# Replacements in a minibinder against RNA-3'-phosphate cyclase

The target is RNA-3'-phosphate cyclase from Brocadia.

Target sequence: MIQGVSAVSNLERIIAQRQQTQAKLNFLERNIPHEIGITEIPAAGKGTMMFLIGTFEQSQCCYFSLGAPRKRAETVADEACNQFFSFLETKGVIDEYLADQLIIPLALTKVTSHYVTPRITRHLLTNIEIVKLFLPVTVDVVGNLDEEGLVKIACPA

Starting binder sequence: SERQLMEIFRIFYEIANLGRGGEGEELAEMASKLFALVVLRLQRAKSEEEKQRILERAREIMEEIYRRVEELARRQ

Folding the sequences together gives this model.
């Protein structure tokens, strides 16, 4: 299940509609259930964003992409969707991207979990910082940045 | 409320735009994961009191991330 938002600020709503339509086409082509909304943001500058949340049986992920001058709405949508499709191509092998994406779903369980990541990334450490601030969990990382490591997530009873 | 969630999204949106192409990209990733967590936690919340705690805490964290990104952008 994909939940998404096509957002626009100080640009025509049609740009957000094009982003939404393109994202829907990507998911329809692959027979993936989705709900994608449109939001107009009262922000200071011109811009767009395609934001996606993926919910699966035992994992969750999120991705976004930003608009830029001379960048097509369809490209913004494709960039966000392709990040999600790259996640699916892992075939269940834990790589550095899946390791990052497992933090949220495992933090929401009531059991202790651990796994090996082939690479400790700054994105992984950033995600861990957020989860620890928001949820009452303990997360231990053993290993060095850019190297193989162990992640342990414990949720207090 | 839906208004509070939209305001949190707006802050995330500004963080992402300020952080693009620089040191702020990690903070933008942090903001995106926080927003995803907020959405998912609100779906599981059992009471309006719990929902309000989630929203209030999320806004505090999102505003802190924004201040950090804003400071990084000023140094550039």
């Amino acid at each position: 299940m994909i939940q998404g938002v096509s957002a626009v600020s100080n640009l025509e709503r049609i740009i957000a509609q094009r982003q939404q339509t393109q994202a829907k086409l990507n998911f329809l082509e692959r027979n993936i259930p989705h709900e994608i909304g449109i939001t107009e943001i009262p922000a200071a500058g011109k811009g767009t964003m395609m934001f996606l949340i993926g919910t699966f049986e035992q994992s969750q992920c999120c991705y976004f992409s930003l608009g830029a001058p001379r960048k097509r709405a369809e490209t913004v949508a494709d960039e966000a969707c392709n990040q999600f499709f790259s996640f699916l191509e892992t075939k269940g092998v834990i790589d550095e991207y899946l390791a990052d994406q497992l933090i949220i779903p495992l933090a929401l369980t009531k059991v202790t979990s651990h796994y090996v990541t082939p690479r400790i990334t700054r994105h992984l450490l950033t995600n861990i910082e957020i989860v620890k601030l928001f949820l009452p969990v303990t997360v231990d990382v053993v290993g060095n940045l850019d190297e193989e490591g162990l992640v342990k997530i414990a949720c207090p009873a | 409320s839906e208004r509070q969630l939209m305001e949190i999204f707006r802050i995330f949106y500004e963080i992402a735009n300020l952080g693009r192409g620089g040191e702020g990209e990690e903070l933008a990733e942090m903001a995106s994961k926080l927003f995803a967590l907020v959405v998912l936690r609100l779906q599981r919340a059992k009471s309006e009191e719990e929902k309000q705690r989630i929203l209030e805490r999320a806004r505090e964290i999102m505003e802190e991330i924004y201040r950090r990104v804003e400071e990084l952008a000023r140094r550039q």

Every structure here, and every verdict on whether a replacement strengthens, weakens or maintains binding, is computed rather than measured.

## F12Y

Q: F12, in the binder's first helix, rests against target M49, F51 and F64. What does adding a hydroxyl through F12Y do?

A: It is predicted to destabilize the complex greatly, and the starting design remains the parent sequence. The mutant has no reliable modelled pose, but burying a polar group among three hydrophobic side chains is probably costly.

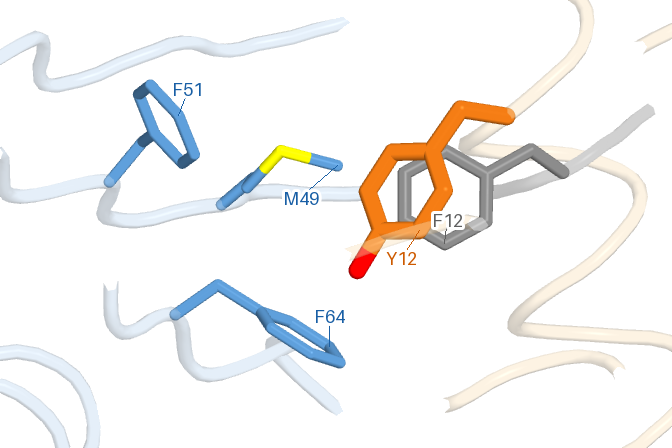
F12Y beside target M49, F51 and F64, with the old side chain in gray, the new one in orange and target residues in blue. Throughout, dashed lines are the polar contacts of just the one model drawn; the text counts only contacts that most of the models share.

## L40R

Q: In the binder's second helix, L40 lies against target Q60. How does L40R fare?

A: This replacement is predicted to stabilize the complex and enters the parent sequence. R40 keeps the Q60 contact and hydrogen bonds to the backbone of target E57 and S59. A long hydrogen bond donor likely suits this polar loop better than leucine does.

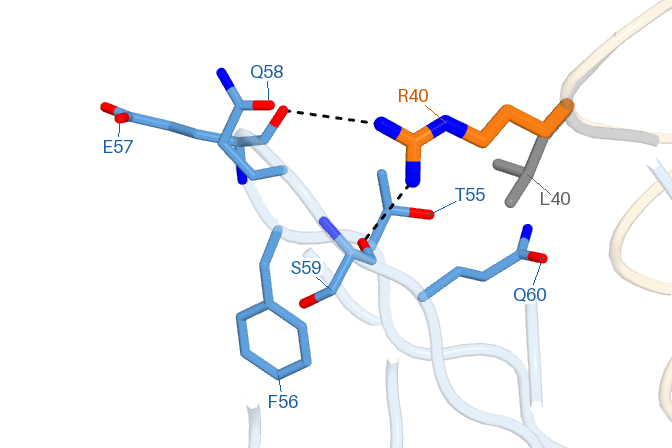
L40R with target T55, F56, E57, Q58, S59 and Q60, the old binder superimposed on the new pose.

## L37I

Q: Binder L37, in the second helix, only grazes target Q60 and I104. Does moving its branch point with L37I matter?

A: Predicted stability is about the same, so L37 stays. The isoleucine sits against target I104 and P105, and binder M30 reaches target V131, but these added contacts bring no evident benefit.

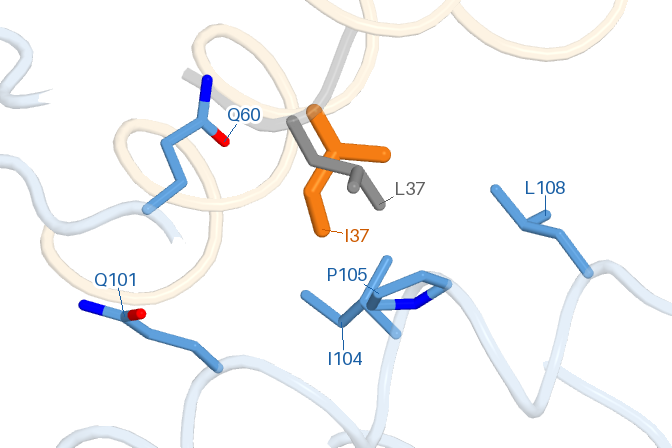
L37I among target Q60, Q101, I104, P105 and L108.

## N17H

Q: N17, in the binder's first helix, makes only glancing contact with target L66. What follows from N17H?

A: The complex is predicted to be stabilized, and this mutant becomes the parent sequence. H17 leans on L66 and hydrogen bonds to the backbone of target T48, while binder K33 recovers a salt bridge to target D100 seen in the starting design. The ring may help by supplying a packing surface and a polar nitrogen together.

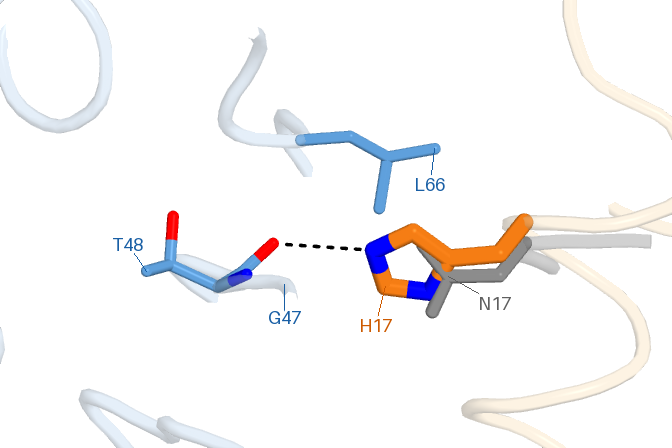
N17H next to target G47, T48 and L66.

## E14Q

Q: Binder E14, in the first helix, brushes target A43 and A44. What happens when E14Q removes its charge?

A: The prediction is essentially unchanged, and the parent sequence keeps E14. The glutamine only skims A43, suggesting that the charge matters little at this edge of the interface.

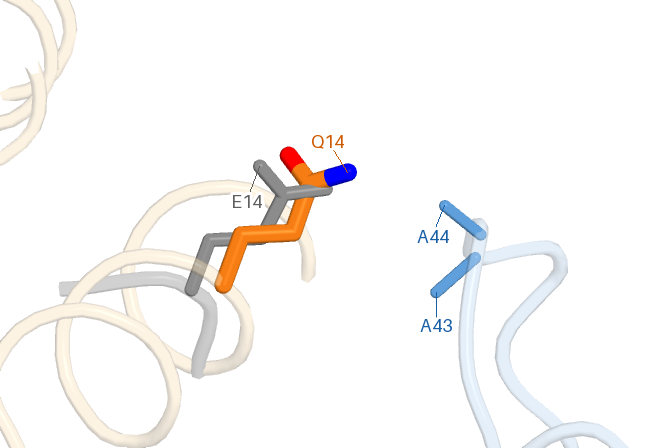
E14Q near target A43 and A44.

## A16G and I61V

Q: The binder's A16, in the first helix, meets target F64 and L66, and its I61, in the third, meets target L108 and L135. What comes of trimming both with A16G and I61V?

A: Together they are predicted to destabilize the complex severely, and neither is kept. No dependable pose emerges. Both remove hydrophobic surface, and glycine may also loosen the helix, but their effects cannot be separated.

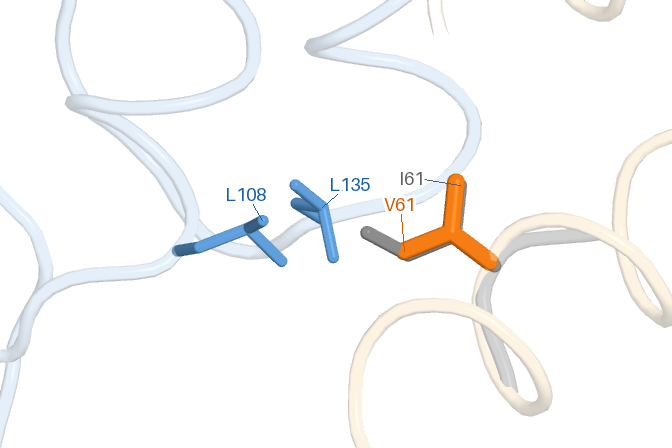
I61V with target L108 and L135, the mutant superimposed on the earlier design's pose.

## L34M

Q: L34, in the binder's second helix, touches target I104. How does the more flexible side chain of L34M compare?

A: It leaves predicted stability roughly where it was, and L34 is retained. Methionine also touches I104, so it seems an adequate hydrophobic substitute. The salt bridge from binder K33 to target D100 disappears without an evident net cost.

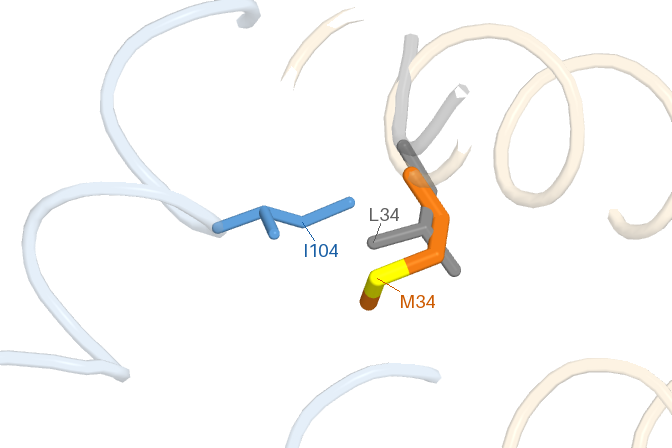
L34M beside target I104.

## S32Y and L34Q

Q: Along the binder's second helix, S32 contacts target F64 and L34 contacts target I104. What is the effect of S32Y with L34Q?

A: A large destabilization of the complex is predicted, so the parent sequence stands. The mutant cannot be placed on the target with confidence. Tyrosine may crowd a tight space, glutamine may spoil a hydrophobic contact, or both may contribute.

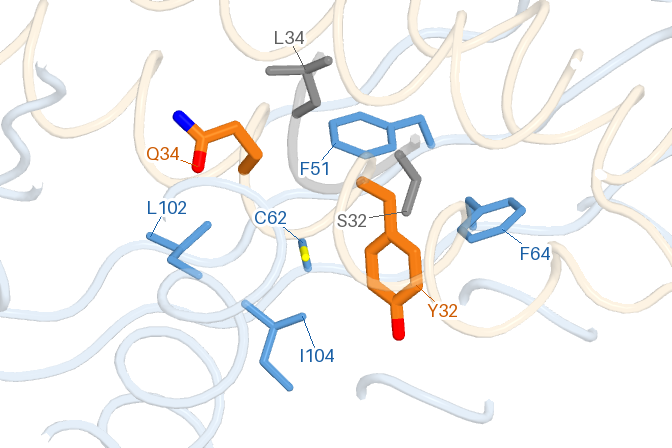
S32Y and L34Q with target F51, C62, F64, L102 and I104.

## F12I

Q: The ring of F12, in the binder's first helix, lies on target M49, F51 and F64. What does F12I do there?

A: It is predicted to destabilize the complex and is dropped. Isoleucine hardly reaches M49 and F51 and loses F64. Taken with F12Y, this suggests that the patch needs both the reach of an aromatic ring and a nonpolar tip.

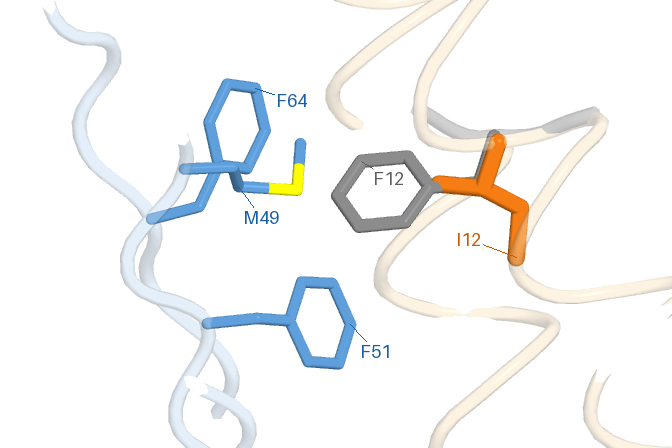
F12I with target M49, F51 and F64.

## S32Q and R40L

Q: In the binder's second helix, S32 touches target F64, while R40 touches target Q60 and hydrogen bonds to the backbone of S59. How do S32Q and R40L fare together?

A: The pair is predicted to destabilize the complex strongly and is discarded. Q32 contacts target C62 and F64 and hydrogen bonds to the C62 backbone. L40 meets target Q60 and L108 but cannot bond to the loop. Undoing the earlier gain at position 40 plausibly explains part of the loss, though the share due to S32Q is unknown.

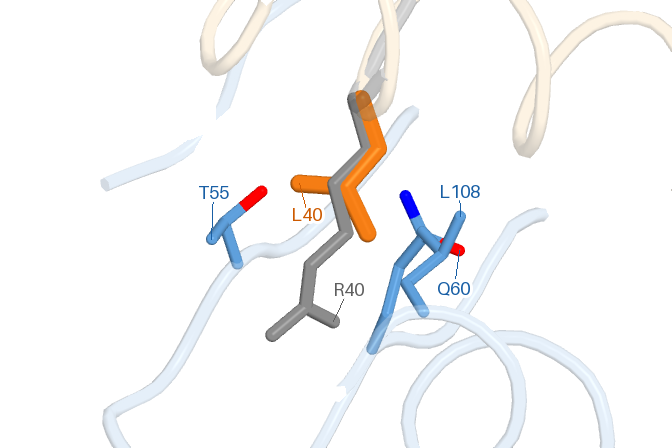
R40L with target T55, Q60 and L108, the old binder superimposed on the new pose.

## A16Y

Q: The methyl group of A16, in the binder's first helix, sits against target F64 and L66. What if A16Y puts a ring there?

A: The complex is predicted to be greatly destabilized, so alanine stays. There is no trustworthy pose to inspect, but tyrosine is probably too large for the space between helix and target.

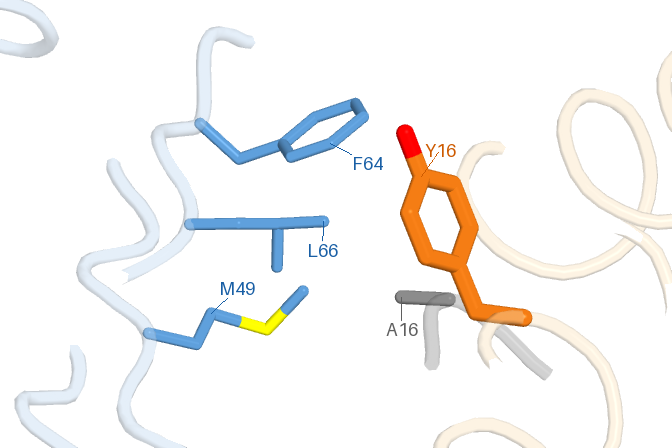
A16Y beside target M49, F64 and L66.

## K33E

Q: Binder K33, in the second helix, touches target C62 and forms a salt bridge with target D100. What does reversing its charge with K33E do?

A: The replacement is predicted to destabilize the complex sharply and is not kept. E33 still touches C62, but the salt bridge is gone. Since L34M loses that bridge with little consequence, the likelier problem is a negative charge placed near D100.

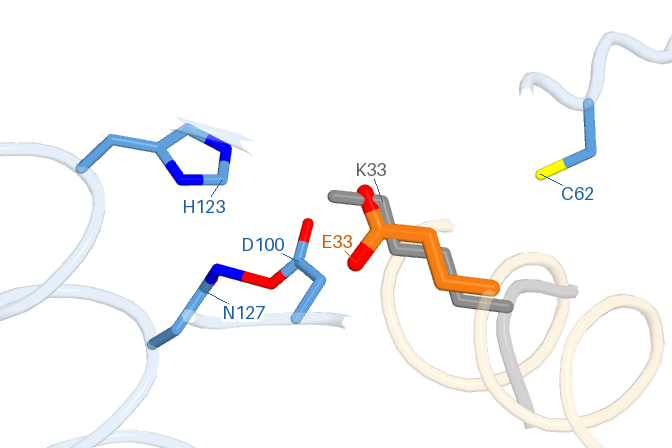
K33E with target C62, D100, H123 and N127.

## L34V and A36F

Q: In the binder's second helix, L34 meets target I104, while A36 lies against target I53 and C62 and hydrogen bonds through its backbone to Q60. What results from L34V with A36F?

A: This mutant is predicted to destabilize the complex, leaving the parent sequence as it is. F36 contacts target I53, Q60 and C62, and V34 just grazes target I130. The binder shifts, and its L27 and M30 lose target F134. The larger ring may push the helix aside, although the shorter valine could also be responsible.

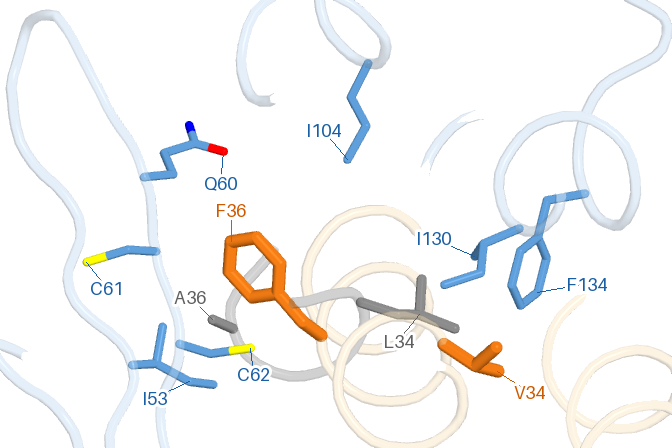
A36F and L34V with target I53, Q60, C61, C62, I104, I130 and F134.

## M6Q and K33R

Q: Binder M6, in the first helix, touches target T39, and binder K33, in the second, touches target C62 and pairs with D100. How does M6Q with K33R compare?

A: The combination is predicted to stabilize the complex, and both replacements join the parent sequence. Q6 has no consistent target contact, while R33 lies against target C62 and Q101 without the salt bridge. Binder R20 gains a hydrogen bond to the backbone of target L66 but also nears the like-charged K71. Arginine may fit better while preserving positive charge, yet the contacts give no clear explanation and neither replacement is tested alone.

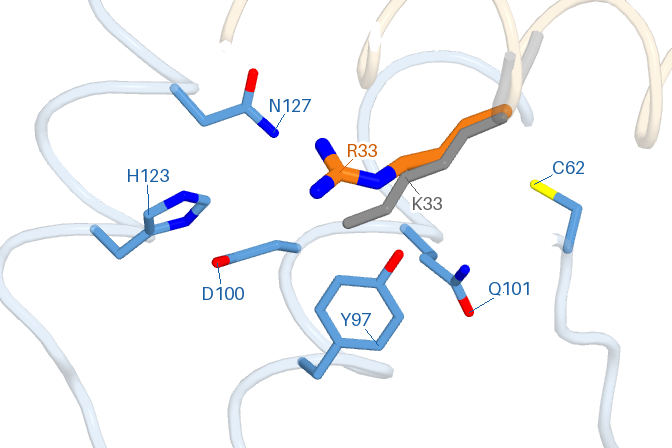
K33R among target C62, Y97, D100, Q101, H123 and N127.

## H17Q

Q: H17, in the binder's first helix, hydrogen bonds to the backbone of target T48 and leans on L66. What does H17Q change?

A: Predicted stability holds about level, and H17 stays. Glutamine keeps the hydrogen bond but loses the L66 contact. That bond, which the shorter asparagine lacks, may therefore matter more than the ring.

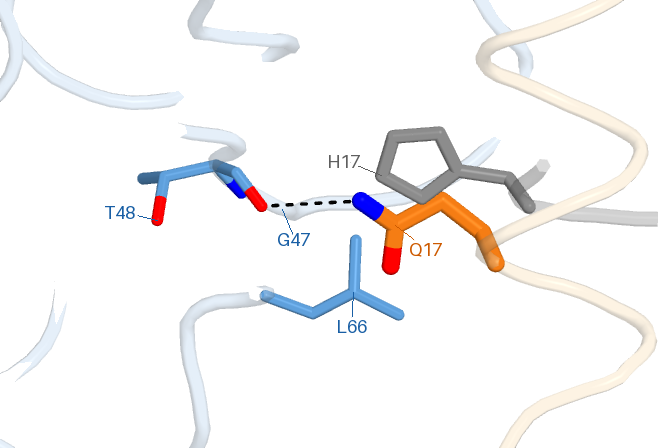
H17Q next to target G47, T48 and L66.

## E64S

Q: Binder E64, in the third helix, rests on target F134. How does the complex respond to E64S?

A: No appreciable change in stability is predicted, so E64 remains. Serine also touches F134, suggesting that neither the length nor the charge of glutamate is essential here.

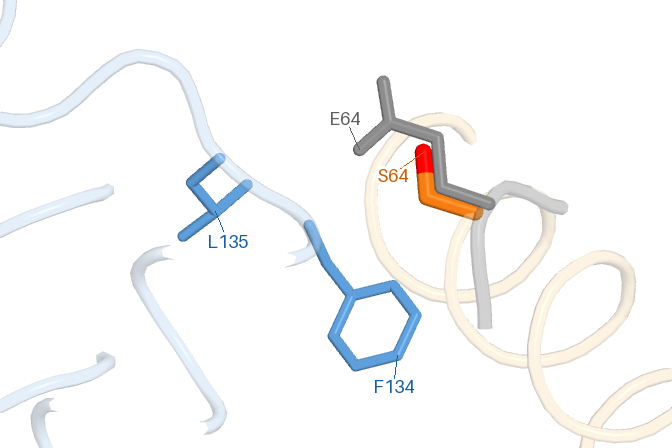
E64S near target F134 and L135.

## E29Q and R41L

Q: In the binder's second helix, E29 lightly touches target F64 and H123, and R41 skims target P105. What do E29Q and R41L do together?

A: Their predicted effect on stability is about neutral, and neither is adopted. Q29 settles against target F64 and L41 against target F134. The closer contacts yield no net gain, though opposing effects could be cancelling.

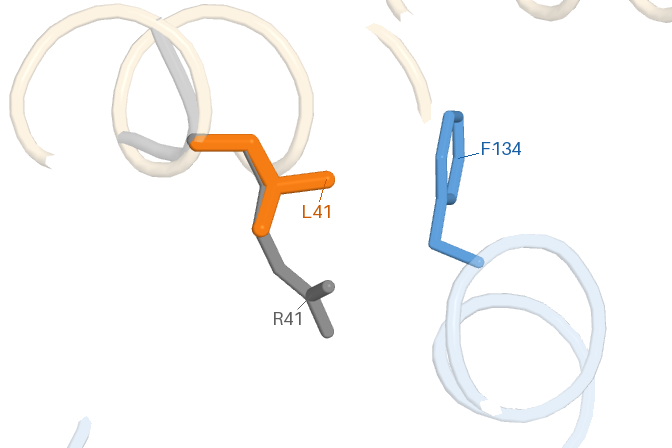
R41L with target F134, the old binder superimposed on the new pose.

## The design with M6Q, N17H, K33R and L40R

The best design carries these four replacements, which together are predicted to stabilize the complex greatly relative to the start.

Final binder sequence: SERQLQEIFRIFYEIAHLGRGGEGEELAEMASRLFALVVRRLQRAKSEEEKQRILERAREIMEEIYRRVEELARRQ

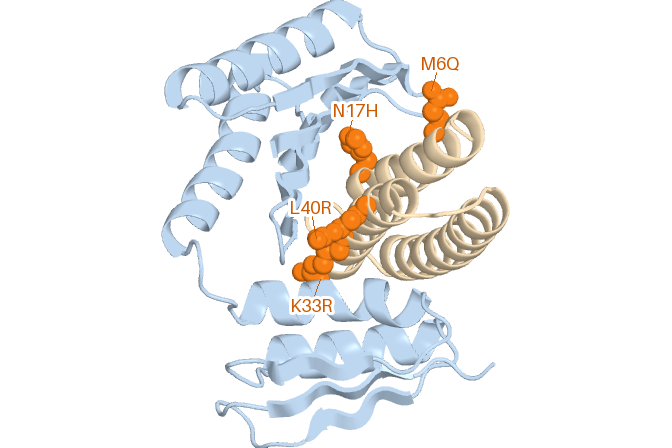
The whole final complex, with the target in pale blue, the binder in pale orange and side chains that differ from the start as orange spheres.

## What this target wants from a binder

On the binder's first helix, the predictions favor phenylalanine at position 12 against target M49, F51 and F64, a small alanine at 16, and histidine or glutamine at 17 to reach the backbone of target T48. Binder F9 and Y13 also contact the target's strands extensively, though neither is varied.

On the second helix, they favor a positive side chain at 33 and arginine at 40, which bonds to the target backbone at S59. Leucine or methionine serves at 34, and leucine or isoleucine at 37, near target I104. The binder's small S32 and A36 and its hydrophobic I61 are best retained, although that evidence comes only from paired replacements.

The predictions argue against a hydroxyl-bearing ring or a shorter branched side chain at binder position 12, bulk at 16 and negative charge at 33. Peripheral positions 14 and 64 appear more forgiving, and extra contacts alone do not ensure a gain in predicted stability.